# A nanobody on the helical face of a metallopeptidase family protein

The surface covered by this nanobody was a helical patch on a metallopeptidase family protein from Actinomycetota. It mixed arginines and aspartates with a tyrosine and several nonpolar side chains.

Target sequence: MEIVPKYRFDRLVADALDDLPDELQHVLDNVVVQIHDRHPVEHDLLGLYEGVPHTERTGQEGPDVVSIYRHALCEMCETMDELVDEVYVTVIHEVAHAAGIDDERLHQLGWG

Starting nanobody: QVQLVESGGGLVQAGGSLRLSCAASGFTPSIIDVAWFRRAPGKEREFVAAITLSGGRTFYTDSVKGRFTISRDHAKNTVSLQMNSLRPEDTAVYYCATEDRSIWEFYWGQGTRVTVSA

The two are predicted to dock like this:
Amino acid sequence: MEIVPKYRFDRLVADALDDLPDELQHVLDNVVVQIHDRHPVEHDLLGLYEGVPHTERTGQEGPDVVSIYRHALCEMCETMDELVDEVYVTVIHEVAHAAGIDDERLHQLGWG
Amino acid sequence: QVQLVESGGGLVQAGGSLRLSCAASGFTPSIIDVAWFRRAPGKEREFVAAITLSGGRTFYTDSVKGRFTISRDHAKNTVSLQMNSLRPEDTAVYYCATEDRSIWEFYWGQGTRVTVSA
């Protein structure tokens, strides 16, 4: 679909964050969510979780980062309703990884 | 029916302040935020700020961050834009707007004019 303007897209992400299951809401306390146009290397990437492995944490690390890629998400969708759904799926997927939940567990919970 | 009525526009000197208000009524559950846009002479309408109705999350275009504050008065069912440190480039007609997410259509107020003189 046509690329959705940043102000409109940012609100879809915020809405998705507000709609996360209660079990995941506390994860946001230690995660910075960033919205970018596109990943600089993998241009089709929809979202990315970047964090320090829990076994390597020293307490000196900054917060984990979840990135959401606006252009890639718009380009894979044909309607605003599809975009809302794909934004939610992408957001819950990356936030769940920050909580240590893998892809198989996400599927079993009906989150992804 | 969704209705948005702006007020508070006027003439102000650079460095001054102005507070815009948007009285909102007729909202459906598919309307989840209120935004301010502006149109400067000879330019297209541009986003200024927004606030979500549930969580109170706020968004600002870069050129107004730190100078403008959007807020909601739940008791009066109004959304306000406090504009501080005004500059001549802030001169525009300011519109209150919302988007109905069930049909993906914007509703617009009629606008209120803000003029910032040097």

Numbering runs sequentially along each chain and follows no antibody scheme. All structures and binding changes here were predicted by computation, not observed in experiments. Each candidate was made from the best design so far and compared with it, and its mutations were kept only if it scored higher.

## CDR1, CDR2 and CDR3 along the target helices

The first candidate was D33G+F59S. In CDR1, Asp33 had packed and formed a salt bridge with target Arg11, while Phe59 in CDR2 had lain against target Asp10, Arg11 and Ala14. The pair was predicted to impair binding severely, and no reliable pose emerged. Removing both a countercharge and a broad ring probably left Arg11 poorly held.

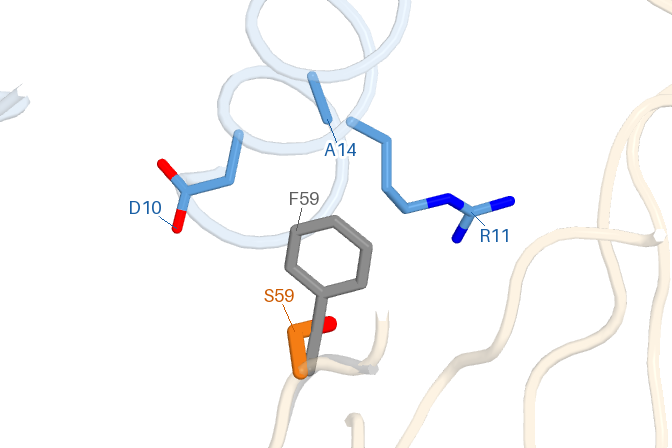
F59S overlaid on the earlier pose, with the old side chain gray, the new one orange, and target Asp10, Arg11 and Ala14 blue. Dashes in these pictures mark polar contacts in a single prediction; the text goes by what most predictions agree on, which may be fewer bonds.

R101L+W104N changed CDR3, where Arg101 had formed a salt bridge with target Asp15, and Trp104 had covered target Met80 and Val84 while hydrogen bonding to Asp81. It scored far below the starting design and could not be placed with confidence. Leucine cannot pair with a carboxylate and asparagine offers little nonpolar surface, so either loss might have been responsible.

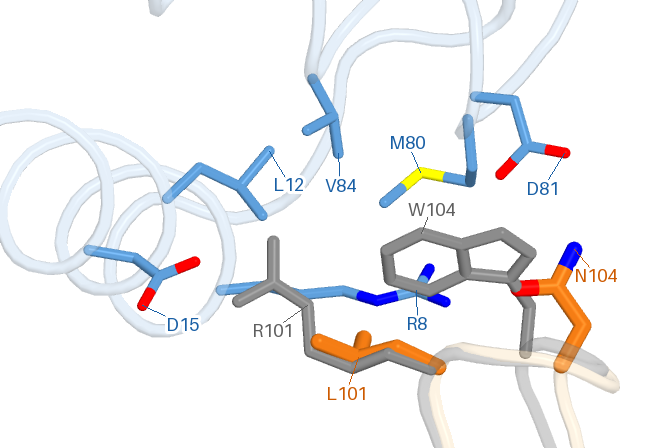
R101L+W104N overlaid on the earlier pose, near target Asp15, Met80, Asp81 and Val84.

R101W+F106D replaced the same partner of target Asp15, along with Phe106, which had only grazed target Tyr7 and Arg8. This was computed to be strongly unfavorable, leaving the pose uncertain. Tryptophan's bulk may have been no substitute for a charge, and Asp106 may have been costly to shield from water.

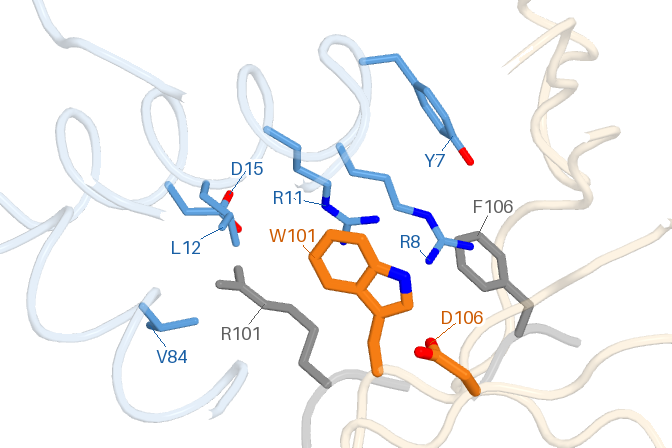
R101W+F106D near target Tyr7, Arg8, Arg11 and Asp15.

In D33I+R57M, the mutations fell on Asp33, paired with target Arg11, and Arg57, which had touched target Ala14 and bridged to Asp18. Predicted binding was greatly impaired, with no dependable pose. Both replacements were uncharged, so the loss of salt bridges was a plausible cause.

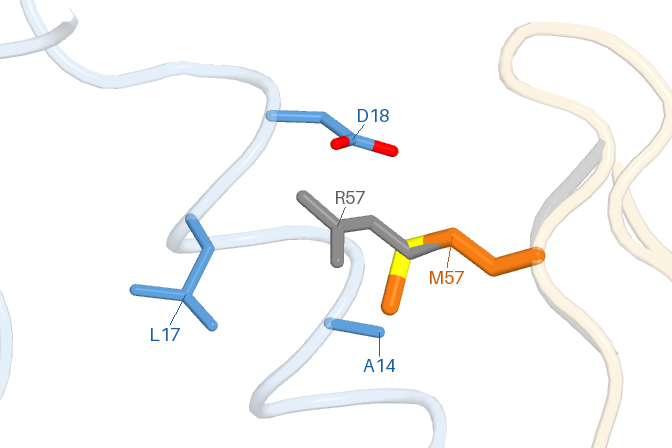
R57M overlaid on the earlier pose, near target Ala14, Leu17 and Asp18.

T28N+F106D altered Thr28, which had no stable contact, and Phe106, at the fringe of target Tyr7 and Arg8. The candidate scored far below the start, and its placement was unresolved. Such sparse contacts did not explain the large drop, and F106D, though common to two poor candidates, was never tested alone.

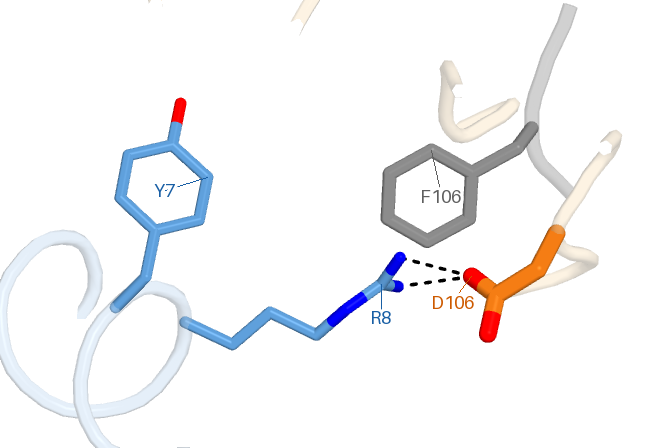
F106D beside target Tyr7 and Arg8.

R57K+W104P exchanged the arginine paired with target Asp18 and the tryptophan over target Met80 and Val84. It was computed to be highly unfavorable and gave no trustworthy pose. Lysine kept the charge with less reach, whereas proline removed the indole and may have distorted CDR3.

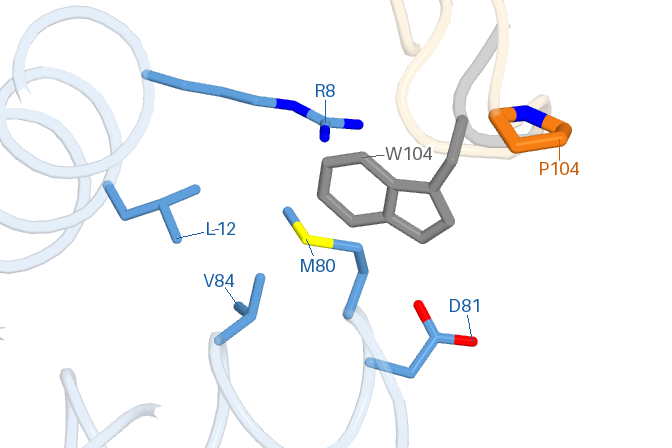
W104P overlaid on the earlier pose, near target Met80, Asp81 and Val84.

F59Y+F106Y added a hydroxyl to each of two rings, one resting on target Asp10, Arg11 and Ala14, the other brushing Tyr7 and Arg8. The candidate scored below the start. Its pose was uncertain, but a hydroxyl buried without a partner could have carried a penalty.

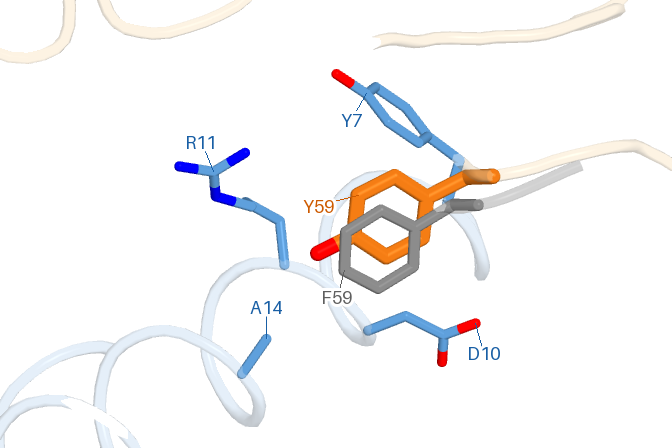
F59Y beside target Tyr7, Asp10, Arg11 and Ala14.

D33E+F59M changed the acid and the ring that had both lain against target Arg11. It was predicted to impair binding, and no convincing pose was found. Charge and nonpolar character were preserved, which suggested that side-chain length or shape mattered too.

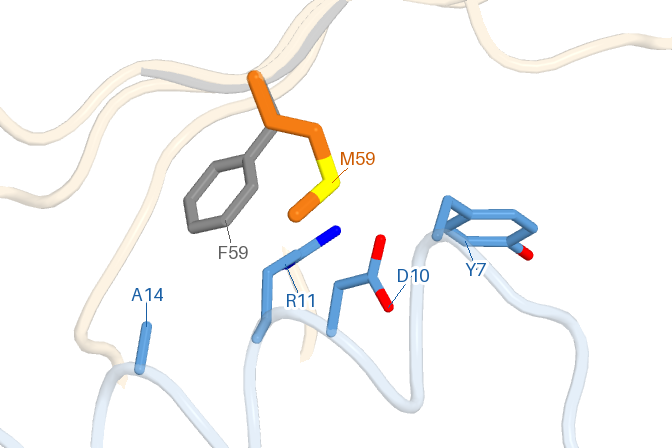
F59M overlaid on the earlier pose, near target Asp10, Arg11 and Ala14.

R57K+W104M returned to the binder's contacts with target Asp18 and with Met80, Asp81 and Val84. The combination was computed to be very unfavorable, with no reliable placement. Methionine is nonpolar but lacks tryptophan's flat face and hydrogen bond donor, although the lysine could also have contributed.

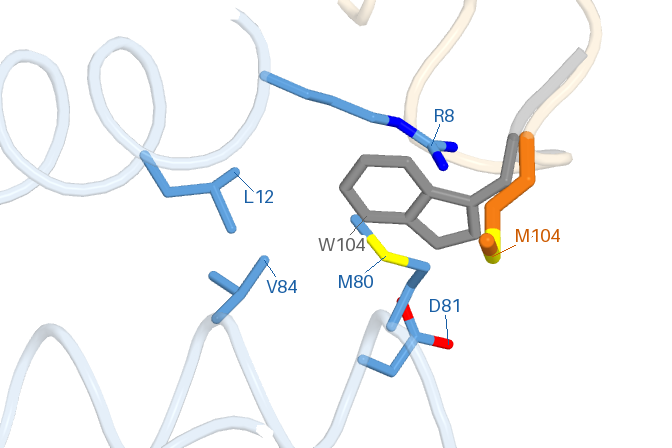
W104M overlaid on the earlier pose, near target Met80, Asp81 and Val84.

## The positions around target Arg11

A35G+F59L shortened Ala35, in marginal contact with target Arg11, and Phe59, which had covered target Asp10, Arg11 and Ala14. It was predicted to improve binding and became the best design so far. The pose shifted, leaving Gly35 without a stable contact and Leu59 just touching Arg11. Binder Trp104 gained a backbone hydrogen bond to target Arg8 and Phe106 settled against target Tyr7, although Arg101 approached the like-charged target Arg11. The smaller side chains may have let the nanobody seat differently, but neither could be credited alone.

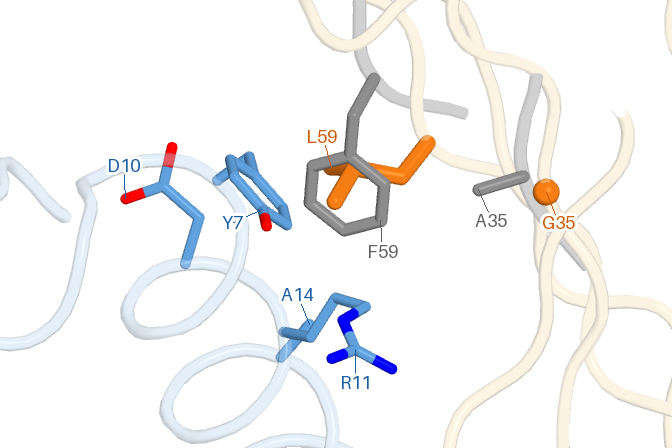
A35G+F59L near target Tyr7, Asp10, Arg11 and Ala14.

On that background, G35A+T58L restored the alanine and replaced Thr58, at two positions without lasting target contact. It scored below the best design so far. Neither new residue engaged the target, but the pose moved, bringing binder Arg57 against target Leu17 and breaking the backbone hydrogen bond from Trp104 to target Arg8. This fitted an indirect benefit of glycine at position 35, without excluding harm from Leu58.

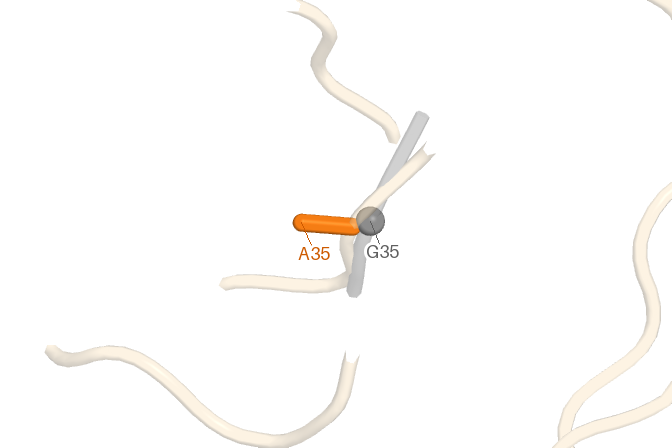
G35A, with no target residue near enough to be drawn.

## The loops facing target Asp15 and Asp18

R57K+R101G changed two binder arginines. Arg57 had by then formed salt bridges with target Asp15 and Asp18, and Arg101 had paired with Asp15 while lying near target Arg11. The mutations were predicted to impair binding greatly, and the pose became uncertain. Any relief of repulsion was probably outweighed by weaker charge pairing or a looser CDR3.

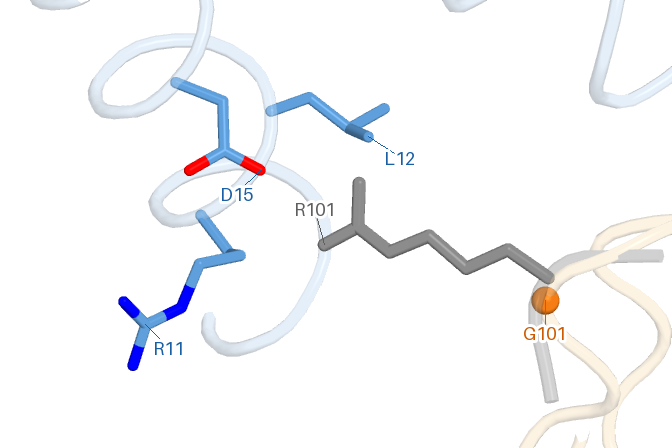
R101G near target Arg11, Leu12 and Asp15.

R57Y+R101G replaced the same two partners of the target aspartates. It was computed to be unfavorable. In a shifted pose, Tyr57 lay against target Leu17, Asp18 and Leu28 and hydrogen bonded to Gln25, while Gly101 scarcely reached target Asp81. Binder Ile32 and Thr52 gained packing on target Asp15 and Ala14, respectively, but Asp33 neared the like-charged Asp15 and Trp104 lost its bond to target Arg8. The added contacts apparently did not repay the lost salt bridges.

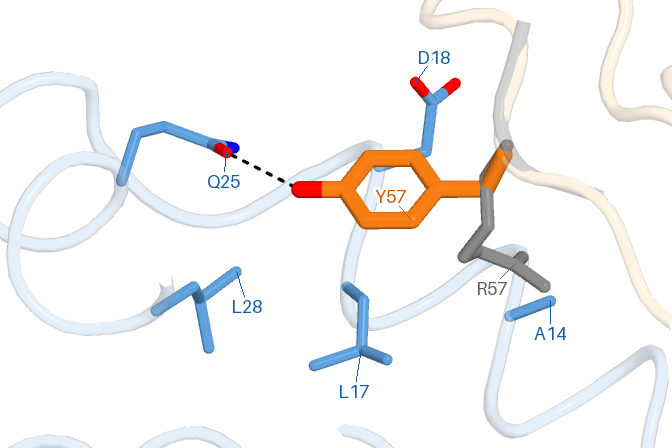
R57Y near target Leu17, Asp18, Gln25 and Leu28, with the old binder overlaid on the new pose.

P29S+G55K altered Pro29 in CDR1 and Gly55 in CDR2, neither of which had touched the target consistently. It scored far above the best design so far, and both mutations were carried forward. Ser29 made no stable contact, whereas Lys55 packed against target Asp18 and Gln25 and made a backbone hydrogen bond to Asp18. This extension of the interface was a likely contributor, though removing the proline could also have relaxed CDR1.

The pose shifted as well. Binder Ile32 met target Asp15, Ala50 met target Arg11, and Arg101 escaped its close approach to that arginine. Against these gains, binder Asp33 came near target Asp15, Trp104 lost its bond to target Arg8, and Phe106 no longer packed against target Tyr7.

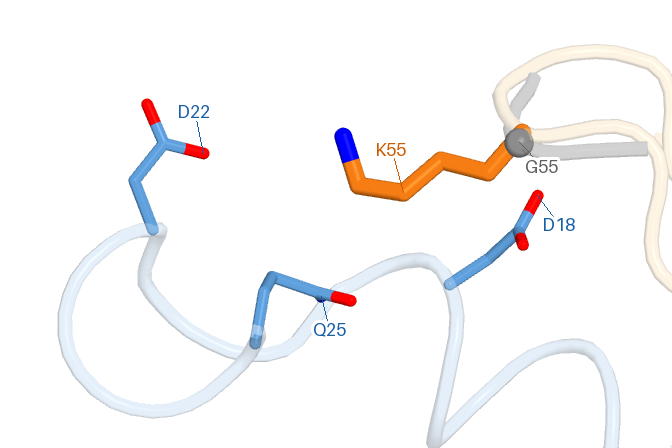
G55K near target Asp18, Asp22 and Gln25, with the old binder overlaid on the new pose.

From this design, I32W+D33R enlarged two residues that had rested on target Asp15, with Asp33 also bridging to target Arg11. The result was computed to be strongly unfavorable, and no pose was dependable. Arginine might have suited Asp15, but it would probably repel Arg11, and tryptophan may have crowded the helix.

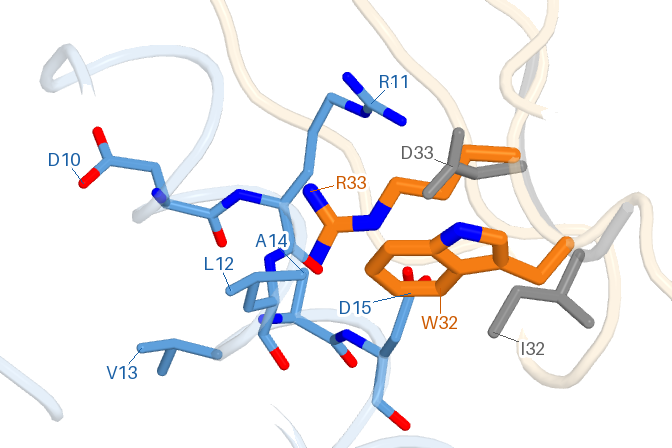
I32W+D33R overlaid on the earlier pose, near target Arg11, Ala14 and Asp15.

I32G+K55Q changed the isoleucine against target Asp15 and the lysine against target Asp18 and Gln25. It scored far below the best design so far. Gln55 kept the lysine's contacts, but Gly32 held none steadily. Binder Asp33 traded its salt bridge with target Arg11 for a backbone hydrogen bond, and Thr52 and Arg57 lost packing on target Asp15 and Asp18, respectively. Ile32 may have braced its neighbors, or the lysine's charge may have mattered near this acidic surface.

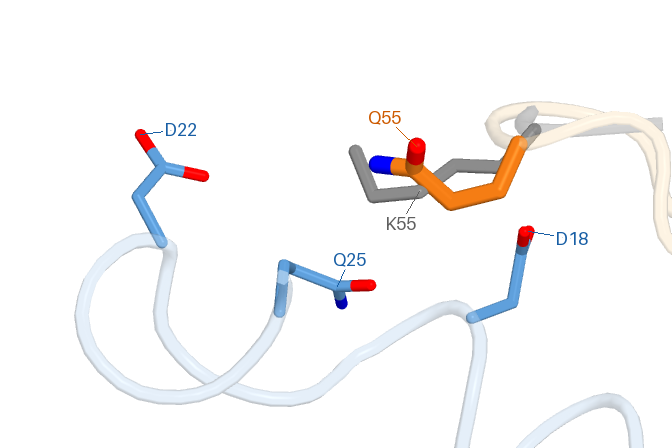
K55Q beside target Asp18, Asp22 and Gln25.

D33E+S54H lengthened the acid paired with target Arg11 and replaced Ser54, which had lightly touched target Asp18. It was predicted to impair binding sharply. Glu33 kept both the salt bridge and the proximity to target Asp15, and His54 gained packing and a backbone hydrogen bond with Asp18. However, binder Ala50 lost its packing on Arg11, Glu99 its salt bridge to Arg11, and Thr52 its packing on Asp15. The larger residues perhaps pushed the center of the interface out of register.

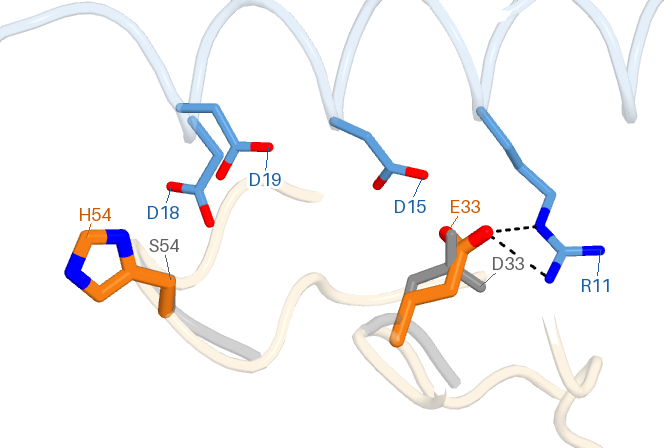
D33E+S54H near target Arg11, Asp15, Asp18 and Asp19.

T52Y+F106Q replaced Thr52, which had nestled among target Ala14, Asp15 and Asp18 and hydrogen bonded to Asp18, and Phe106, which had skimmed target Tyr7, Arg8 and Arg11. It was computed to be highly unfavorable. Tyr52 packed on Asp15 and hydrogen bonded to its side chain and backbone, and Gln106 bonded to Tyr7. Yet binder Lys55 lost its bond to Asp18 and its packing on target Gln25, and Glu99 lost its bridge to Arg11. The tyrosine may have been too bulky for the threonine's niche.

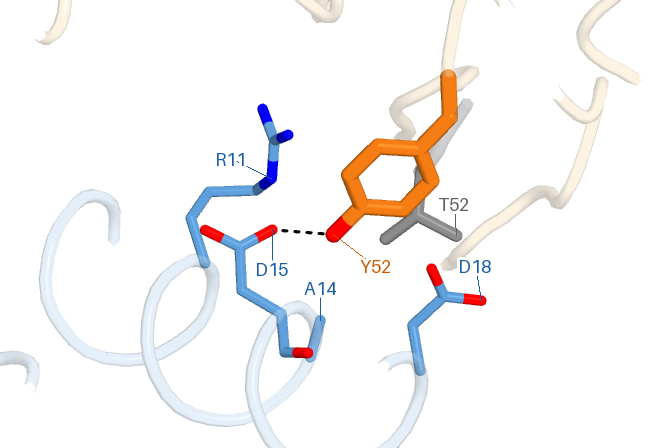
T52Y beside target Arg11, Ala14, Asp15 and Asp18.

## The whole interface

The best design overall was A35G+F59L+P29S+G55K, which scored far above the start and had a confidently predicted interface.

Final nanobody: QVQLVESGGGLVQAGGSLRLSCAASGFTSSIIDVGWFRRAPGKEREFVAAITLSKGRTLYTDSVKGRFTISRDHAKNTVSLQMNSLRPEDTAVYYCATEDRSIWEFYWGQGTRVTVSA

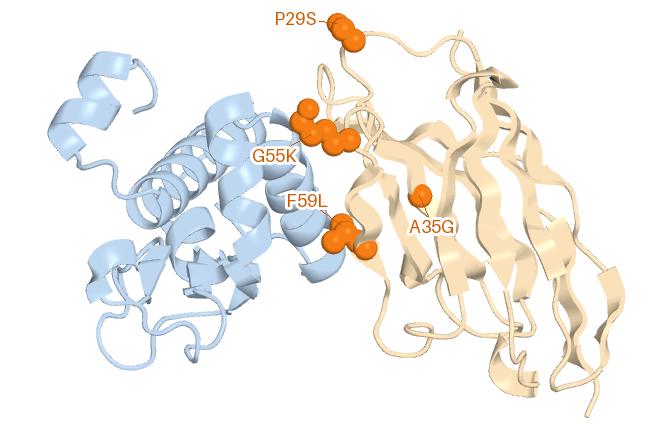
The final complex, with the target pale blue, the binder pale orange, and side chains that differ from the start as orange spheres.

The predictions favored a binder that matched the target's neighboring positive and negative patches. Binder Asp33 and Glu99 paired with target Arg11, and Glu99 also with Arg8, while binder Arg101 and Arg57 paired with target Asp15 and Asp18, respectively. Aromatic packing flanked these charges, with framework Phe37 and Phe47 on target Tyr7, and Trp104 on target Leu12, Met80 and Val84 and hydrogen bonded to Asp81.

They also favored compact side chains near the center, namely binder Ile32, Gly35, Ala50, Thr52 and Leu59, with a long lysine at position 55 reaching target Asp18 and Gln25. Since mutations came in pairs, and some contact positions were never varied, individual preferences remained inferences. The computed results argued against removing the salt-bridging charges, replacing Trp104, making position 106 more polar, or adding bulk at positions 32, 33, 52 and 54, even where a larger residue made new contacts of its own.